# A nanobody against phosphoribosyl-dephospho-CoA transferase

The starting design was a 124-residue nanobody that sat against phosphoribosyl-dephospho-CoA transferase from Oxalobacteraceae, using mainly its CDR2 and CDR3 loops. Every structure and binding effect described here was predicted, and nothing was measured.

Target sequence, possibly a single domain: MSSVERHALVWLNDAGWSAAIAAARPEHQAALGQWQREDWPAVARRLDADAAPDEVCLGLPLPPDAHGTKVRIALRACATHIARTSDAIELKSALPAAGAWREHLATLCDEAPGLRVFGSLAMQALTGLRYVSPASDIDVLFRPASSQQLSEVVTRLVRNVEHLPLDGEIVFPGGAAVSWKEWRIATTHPAKVMVKELRTVRLADAASLLATLEEQ

Starting design: QVQLQESGGGLVQTGGSLRLSCKASGRTFDLLNTAWSRQAPGKQREFVASIWWDGSITYYSGSVKGRFTVSRDNAKETVYLQMNDLKPEDSAVYYCAAGEGGLGRKSVSRASYWGRGTQVTVSS

The two are predicted to dock like this:
């Protein structure tokens, strides 16, 4: 099985859920049972240092409790326990779950096609459970095909932060992910940016990341 | 308000096929996720299939997976359920449902809109 990128959606089969439930802390077993019965996906995260070569590491974010506490259950799955995978959902696919953000998000989707979403809004769209609160961000994900497309999308994101609590990542070829807010600053002030990858977190020059877009 | 009307039910022999339609009327259908449920006499309503408003994600119950296909045509404001290789156990009233949130296997009960249903009868 090829590597599963961070933020990918991963559906487990019944054997995968049985293994996850058996390994889970008792207080998490009911939530895992609900995910299994609903056939909701888990979300791919950075690999643990001791993960086997064929394992993926997953998070199962629970909706905030009555006190606003957020729990993310950590899981691992091997290839035989995975039924299907997909990329993070498209931002437009989440519009029905967007509440008060819907109109501004619809406009953003039209202006910047190709945006995807993870985090609270994505989980709300996938499950129908209430994840989004007044403090929530809209975590967008974008994989540019060119430096020009990247510049255009960042410009659109900047224009929309007045109306939308936008956050999220640009993912370069090879899986290097950088906060779009950090990226914007780094293009005006030569500096290293924090890069999140499947196995590591590292610093890189913005120019080295731009070079990966030219190699396509 | 959205109104949903199912059609395409009827009597069919085991192994046959039917295509159900769910036509939406009223306000915006475009951003509503949709699902099919069914209820046989004396049994609880059960989930059959669902499809997101843009077609990007579908779900199927285990009893119908591989035999049924859900699809939608937003220009016609219609959702379809193609039912192949029908069995007597598929006999039921089939309901169309719609809502703004996810409509998974258990969460379909939270749908905001429901149709009146269409009868499917599969003879042995």
């Amino acid at each position: 099985m090829s590597s599963v990128e961070r933020h990918a959606l991963v559906w487990l089969n019944d054997a995968g859920w049985s293994a996850a439930i058996a390994a889970a802390r008792p207080e998490h077993q009911a939530a895992l049972g609900q995910w299994q019965r609903e056939d909701w996906p888990a979300v791919a995260r950075r690999l643990d240092a001791d993960a086997a070569p064929d394992e993926v590491c997953l998070g199962l974010p629970l909706p905030p409790d009555a006190h606003g506490t957020k729990v993310r259950i950590a899981l691992r799955a091997c290839a035989t326990h995975i039924a299907r995978t997909s990329d993070a959902i498209e931002l437009k696919s989440a519009l029905p779950a967007a509440g008060a953000w819907r109109e501004h998000l619809a406009t953003l989707c039209d202006e910047a096609p190709g945006l995807r979403v993870f985090g609270s809004l994505a989980m709300q769209a996938l499950t129908g459970l209430r994840y989004v609160s007044p403090a929530s961000d809209i975590d967008v994900l974008f994989r540019p095909a060119s430096s020009q497309q990247l510049s255009e999308v960042v410009t659109r994101l900047v224009r929309n932060v007045e109306h939308l609590p936008l956050d999220g990542e640009i993912v370069f070829p090879g899986g290097a992910a950088v906060s779009w807010k950090e990226w914007r600053i780094a293009t005006t002030h030569p500096a290293k940016v924090m890069v999140k990858e499947l196995r590591t977190v590292r610093l890189a020059d913005a120019a080295s990341l731009l070079a990966t877009l030219e190699e396509q | 308000q959205v109104q949903l009307q199912e059609s395409g039910g009827g009597l069919v022999q085991t192994g046959g096929s039917l295509r159900l339609s769910c036509k939406a009327s009223g306000r915006t259908f475009d951003l509503l996720n949709t699902a099919w449920s069914r209820q046989a006499p004396g049994k609880q309503r059960e989930f059959v299939a669902s499809i997101w408003w843009d077609g990007s994600i579908t779900y199927y119950s285990g009893s119908v997976k591989g035999r049924f296909t859900v699809s939608r045509d937003n220009a016609k404001e219609t959702v379809y359920l193609q039912m192949n290789d029908l069995k007597p156990e598929d006999s039921a009233v089939y309901y169309c449902a719609a809502g703004e949130g996810g409509l998974g296997r258990k969460s379909v009960s939270r749908a905001s809109y429901w149709g009146r249903g269409t009868q499917v009868t599969v003879s042995s």

Numbering runs sequentially along each chain and follows no antibody scheme. In CDR2, Trp52 rested on the target's Ile89, Ser93, Ala125 and Leu126. Trp53 lay against the target's Lys92, Ser93 and Pro96 and hydrogen-bonded to the Ser93 backbone. The binder's Asp54 and Ser56 also bonded to that serine, while Tyr59 leaned on the target's Asp39. In CDR3, Glu100 and Arg105 formed salt bridges with the target's Arg102 and Asp39, respectively, and the backbone of residues 105 to 107 bonded to the target's Glu38.

Each variant made substitutions in the running best, initially this design, and was ranked against it.

Variant 1. Changing tryptophan 52 to leucine, tryptophan 53 to aspartate and arginine 105 to histidine ranked far worse. No reliable pose emerged. Removing both large CDR2 rings probably cost much of the packing around the target's Ser93, and the shorter, mostly neutral histidine was a poor candidate for the salt bridge to Asp39.

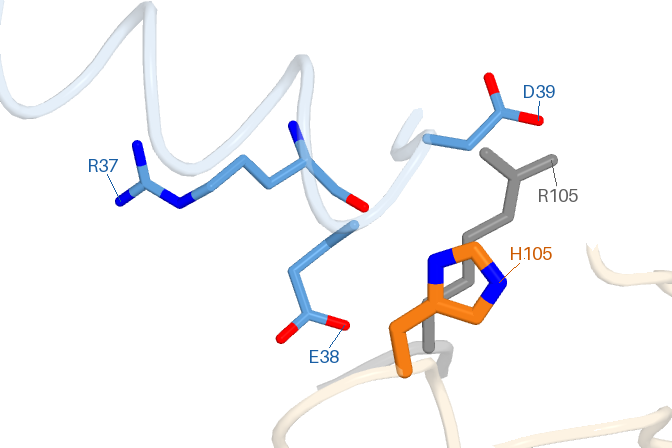
Arginine 105 to histidine, overlaid on the earlier pose near target Arg37, Glu38 and Asp39, with the old side chain gray, the new one orange and target residues blue. In every panel, a dashed line is a polar contact in that particular model; a bond that most other predictions lack is treated as absent in the text.

Variant 2. With glycine 102 to tyrosine, glycine 104 to valine and arginine 105 to lysine, the design ranked far worse and could not be placed with confidence. The glycines had grazed the target, 102 at Ala125 and Gly128 and 104 at Glu38. Lysine kept the positive charge, so crowding at the former glycines was a plausible but untested cause.

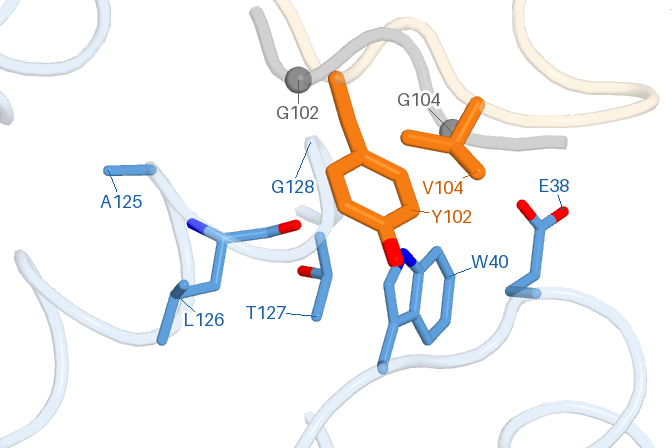
Glycine 102 to tyrosine and glycine 104 to valine, overlaid on the earlier pose near target Glu38, Trp40 and Ala125 to Gly128.

Variant 3. Aspartate 54 to histidine and glycine 104 to glutamine together ranked far worse. The pose became uncertain. A ring may have been unable to reproduce the short carboxylate's hydrogen bond to the target's Ser93, and glutamine added bulk near Glu38.

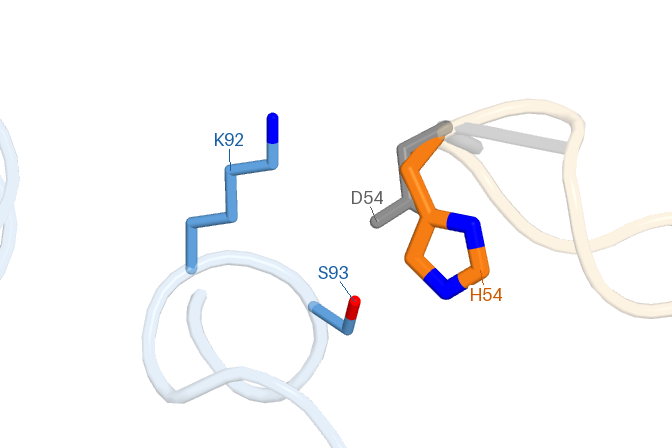
Aspartate 54 to histidine, overlaid on the earlier pose beside target Lys92 and Ser93.

Variant 4. Substituting tryptophan 52 to tyrosine and lysine 106 to tyrosine ranked far worse, with no dependable pose. Tyr52 may have brought a hydroxyl into the largely nonpolar patch around the target's Ile89 and Leu126. Losing Lys106 also removed a positive charge beside the target's acidic Glu38.

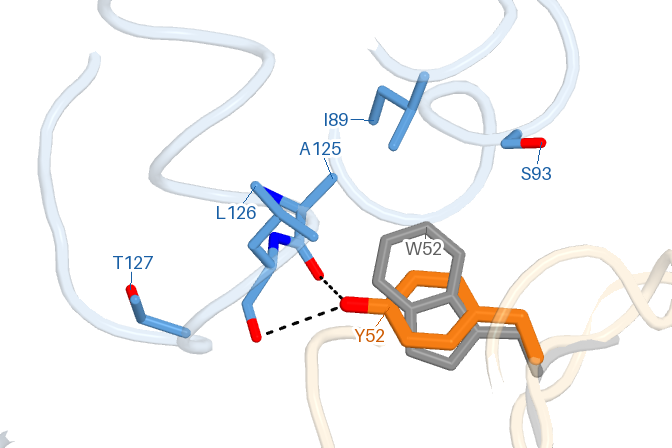
Tryptophan 52 to tyrosine among target Ile89, Ser93, Ala125, Leu126 and Thr127.

Variant 5. Threonine 34 to serine, tryptophan 52 to phenylalanine and arginine 105 to glycine ranked far better, and all three were carried forward. Position 34, in CDR1, made no lasting target contact either way. Phe52 covered only the target's Ala125 and Leu126, and Gly105 gave up the salt bridge, yet their neighbors gained. Tyr59 bonded to the target's Trp11, Lys106 made a backbone-to-backbone bond with Glu38, and Trp53 shifted its bond from the Ser93 backbone to that of Lys92. Smaller residues may have let the loops settle, though no substitution could be credited alone.

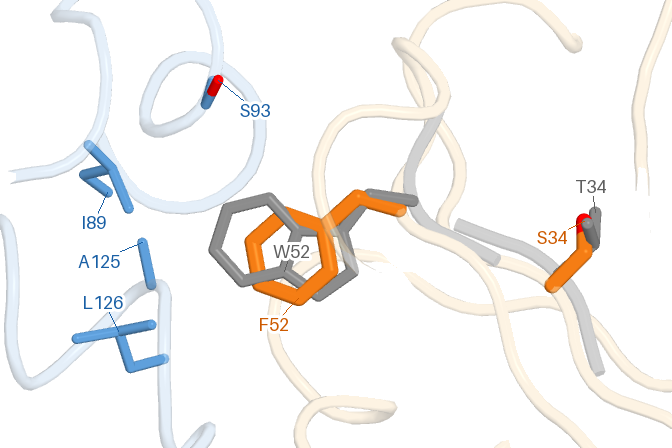
Tryptophan 52 to phenylalanine and threonine 34 to serine, with target Ile89, Ser93, Ala125 and Leu126.

Variant 6. The pairing of aspartate 54 to glutamate and glycine 102 to glutamine ranked far worse and left the placement unresolved. Glutamate kept the charge, but its extra carbon may have spoiled the bond to the target's Ser93. Glutamine may also have lacked room beside the target's Gly128.

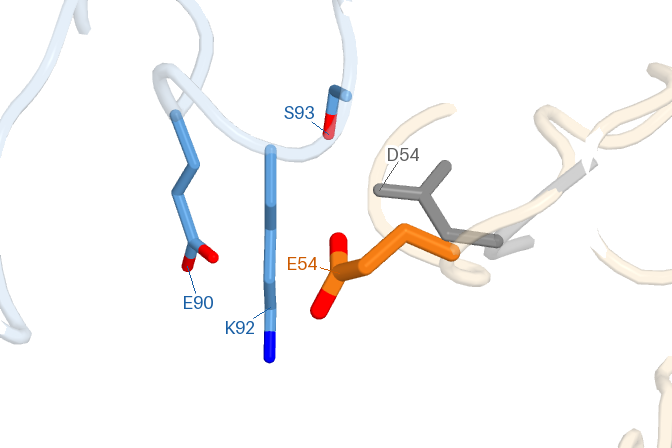
Aspartate 54 to glutamate near target Glu90, Lys92 and Ser93.

Variant 7. Changing threonine 58 to tyrosine and tyrosine 59 to aspartate ranked far worse. No convincing pose remained. Thr58 had bonded to the target's Arg84 through its backbone, which tyrosine could in principle also do. The likelier problem was replacing the ring that lay on the target's Asp39 with another negative charge.

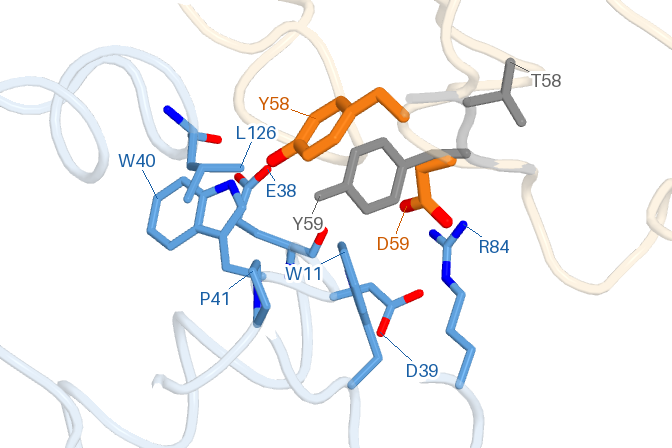
Tyrosine 59 to aspartate and threonine 58 to tyrosine, overlaid on the earlier pose near target Trp11, Asp39 and Arg84.

Variant 8. Glycine 104 to serine, glycine 105 to arginine and serine 107 to aspartate ranked far worse. Ser104 traded a backbone bond to the target's Trp40 for a bond to Glu38, and Arg105 lay against Arg37 and Glu38. However, Asp107 lost the serine's bonds to Glu38, perhaps through charge repulsion. Lys106 lost its backbone-to-backbone bond and came near the target's like-charged Arg37, while Tyr59 let go of Trp11.

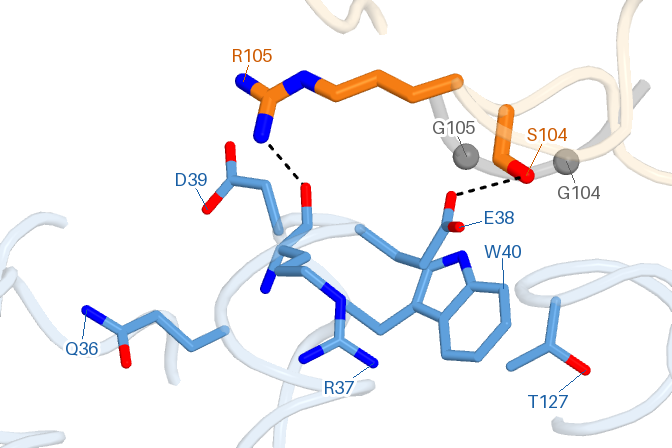
Glycine 105 to arginine and glycine 104 to serine near target Gln36 to Trp40, with the old binder overlaid on the new pose.

Variant 9. Tyrosine 59 to phenylalanine with glycine 105 to arginine ranked better and became the running best. Without its hydroxyl, the ring at 59 lost the bond to the target's Trp11 but now packed against Trp40 and Leu126 as well as Asp39, surroundings that plausibly suited a nonpolar ring. The restored Arg105 bonded to the target's Glu38 through its backbone and rested on Arg37 despite their like charges. Phe52 reached the target's Ile89 and Ser93, and CDR1's Leu31 reached Pro96, apparently outweighing contacts lost by Lys106.

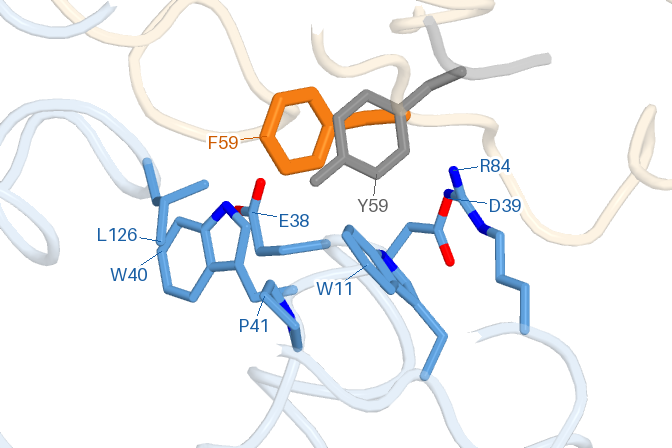
Tyrosine 59 to phenylalanine among target Trp11, Asp39, Trp40 and Leu126.

Variant 10. Leucine 31 to phenylalanine and phenylalanine 59 to isoleucine ranked about the same, so neither was kept. Phe31 held the target's Leu95 but lost Pro96 and Arg102, and Ile59 retained only Asp39. New backbone bonds from Leu103 to the target's Trp40 and Leu126, and a salt bridge from Arg105 to Glu38, may have compensated.

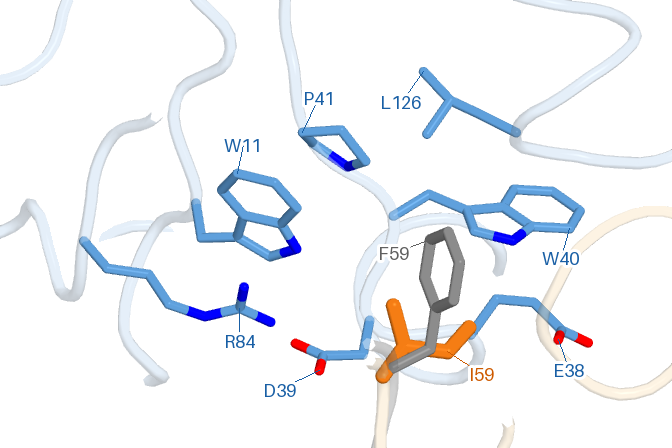
Phenylalanine 59 to isoleucine near target Asp39, Trp40 and Leu126.

Variant 11. Phenylalanine 59 to tyrosine, alongside arginine 105 to lysine, ranked far worse. Tyr59 lost the target's Leu126, Lys105 packed against Glu38 instead of Arg37, and Phe52 slipped off Ile89. Weaker nonpolar packing may have contributed, but these modest shifts did not fully explain so large a drop.

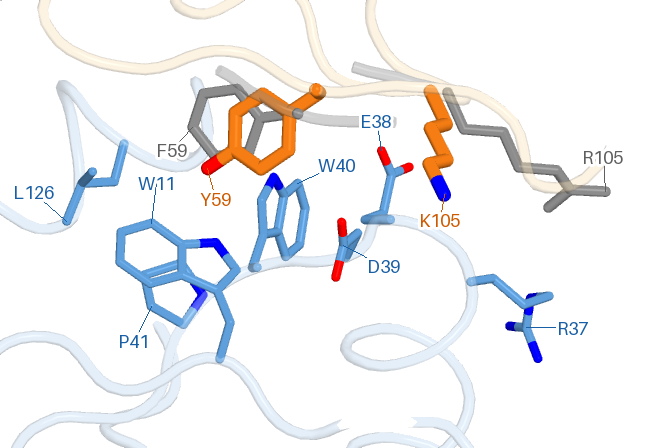
Phenylalanine 59 to tyrosine and arginine 105 to lysine near target Arg37 to Pro41 and Leu126.

Variant 12. The combination of asparagine 33 to leucine, tryptophan 53 to arginine and isoleucine 57 to phenylalanine ranked far worse and yielded no trustworthy pose. Asn33 had only brushed the target's Pro96. Arginine put a positive charge where tryptophan had rested on the target's Lys92, and phenylalanine may have overfilled Ile57's place among Trp11, Ile89 and Leu126.

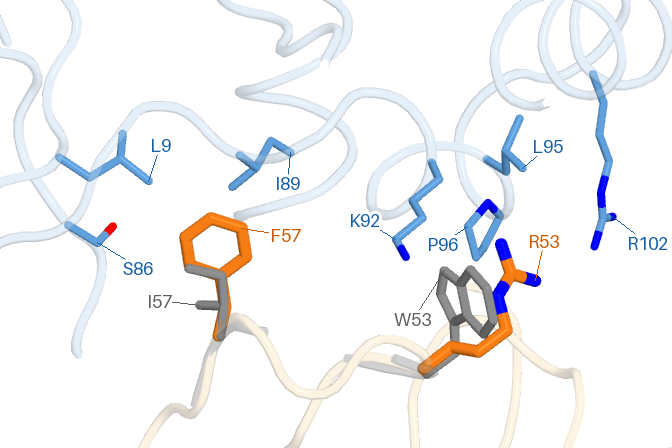
Isoleucine 57 to phenylalanine and tryptophan 53 to arginine, overlaid on the earlier pose near target Ile89, Lys92 and Pro96.

Variant 13. Glycine 99 to serine and glycine 102 to alanine ranked better, and both entered the running best. Position 99 stayed without steady target contact, while Ala102 added a light touch on the target's Leu126 to those on Ala125, Thr127 and Gly128. The contacts explained little. The methyl group may have filled a small gap, or replacing two flexible glycines may have steadied CDR3.

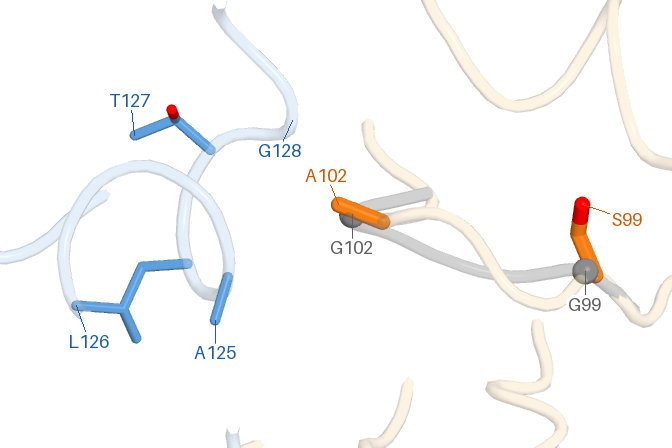
Glycine 102 to alanine and glycine 99 to serine, with target Ala125 to Gly128.

Variant 14. With tryptophan 53 to methionine and phenylalanine 59 to glutamine, the design ranked worse. Met53 lay on the target's Lys92 and Ser93 but lost the bonds to their backbone and the contact with Pro96. Gln59 kept only Asp39. Leu31 also left the target's Leu95 and Pro96, and Asp54 approached its like-charged Glu90. New contacts from Thr58 and Tyr60 apparently did not make up for the two rings.

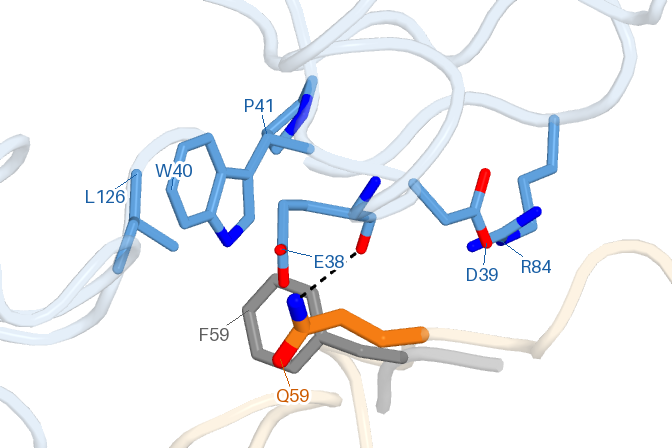
Phenylalanine 59 to glutamine near target Asp39, Trp40 and Leu126.

Variant 15. Aspartate 54 to glutamate, glycine 104 to arginine and arginine 105 to tyrosine ranked far worse. The binder had no clear placement. Glu54 may again have disturbed the bond to the target's Ser93, while a long arginine and a rigid ring could have crowded CDR3 beside Arg37 and Glu38.

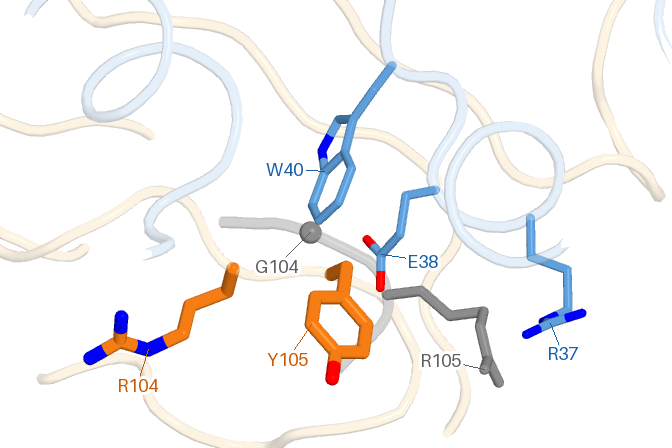
Arginine 105 to tyrosine and glycine 104 to arginine, overlaid on the earlier pose near target Arg37, Glu38 and Trp40.

Variant 16. Changing phenylalanine 59 to histidine, glutamate 100 to valine and alanine 102 to glutamine ranked far worse, without a credible pose. Valine could not form the salt bridge to the target's Arg102. Histidine offered Trp40 and Leu126 a more polar ring, and glutamine may have been too large for alanine's place.

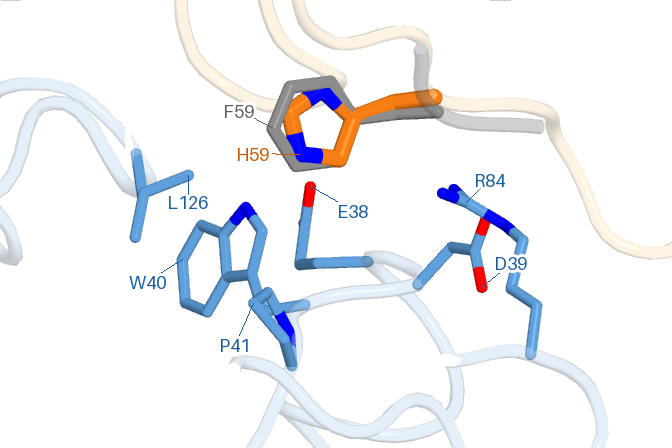
Phenylalanine 59 to histidine near target Asp39, Trp40 and Leu126.

Variant 17. Aspartate 54 to glutamine and isoleucine 57 to arginine ranked far worse, leaving the pose in doubt. Glutamine lengthened and neutralized a hydrogen-bond partner of the target's Ser93. Arginine probably fitted poorly against the nonpolar Trp11, Ile89 and Leu126.

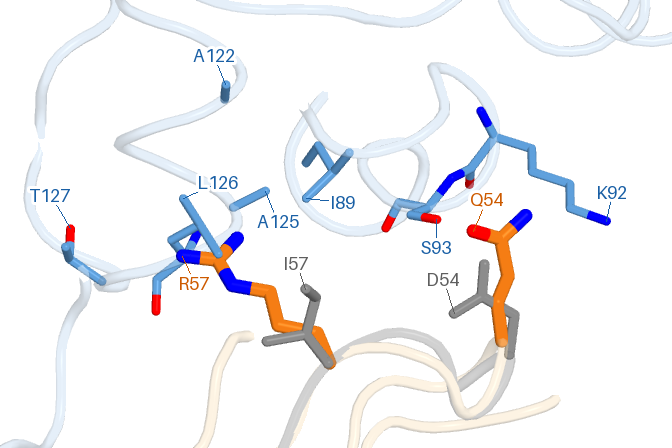
Isoleucine 57 to arginine and aspartate 54 to glutamine, overlaid on the earlier pose near target Ile89, Ser93 and Leu126.

Variant 18. Asparagine 33 to aspartate with glycine 104 to alanine ranked far worse. No firm pose was found, although the original residues had only skimmed the target's Pro96 and Glu38. Position 104 may have needed a backbone shape that glycine adopts most easily, but the new charge at 33 could also have been responsible.

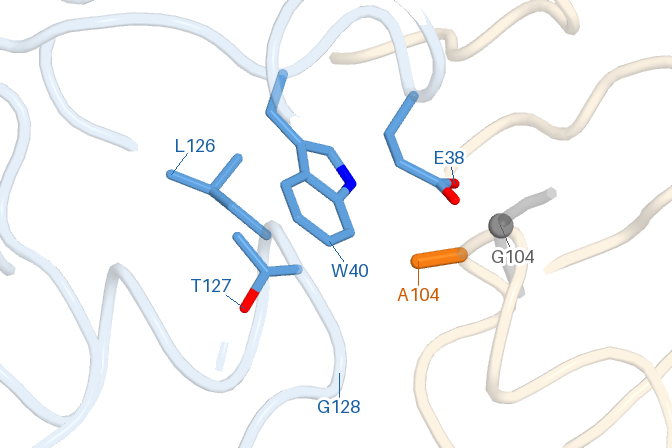
Glycine 104 to alanine near target Glu38, Trp40 and Leu126 to Gly128.

Variant 13 was the overall best, ranking far better than the start with a confidently predicted interface. It carried Ser34, Phe52, Phe59, Ser99 and Ala102, with arginine back at 105.

Final design: QVQLQESGGGLVQTGGSLRLSCKASGRTFDLLNSAWSRQAPGKQREFVASIFWDGSITFYSGSVKGRFTVSRDNAKETVYLQMNDLKPEDSAVYYCAASEGALGRKSVSRASYWGRGTQVTVSS

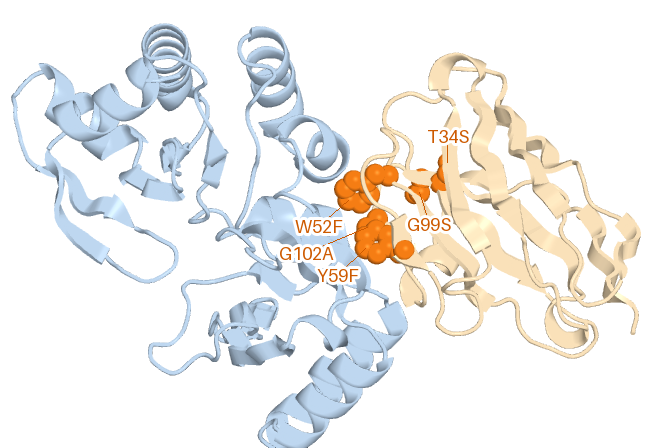
The whole final complex, with the target pale blue, the binder pale orange and side chains that differ from the start as orange spheres.

For this target, the predictions favored a nonpolar CDR2 core. Phe52, Ile57 and Phe59 met around the target's Leu126 and extended to its Ile89, Trp11 and Trp40, while Trp53 and Leu31 covered Pro96. Around that core they favored short polar side chains, Asp54 and Ser56, at the target's Ser93, and an acidic Glu100 opposite its Arg102. The backbone of Arg105 and Lys106 held the target's Glu38, and the framework's Tyr60 and Lys65 engaged Asp39.

In CDR3, the predictions favored glycine at 104, a small residue at 102, and arginine or glycine at 105. They argued against replacing Asp54, Trp53 or Ile57, putting bulk at 102, adding any side chain at 104, or placing charged or strongly polar groups at 59. Because substitutions always came in groups, these preferences remained inferences from patterns across variants.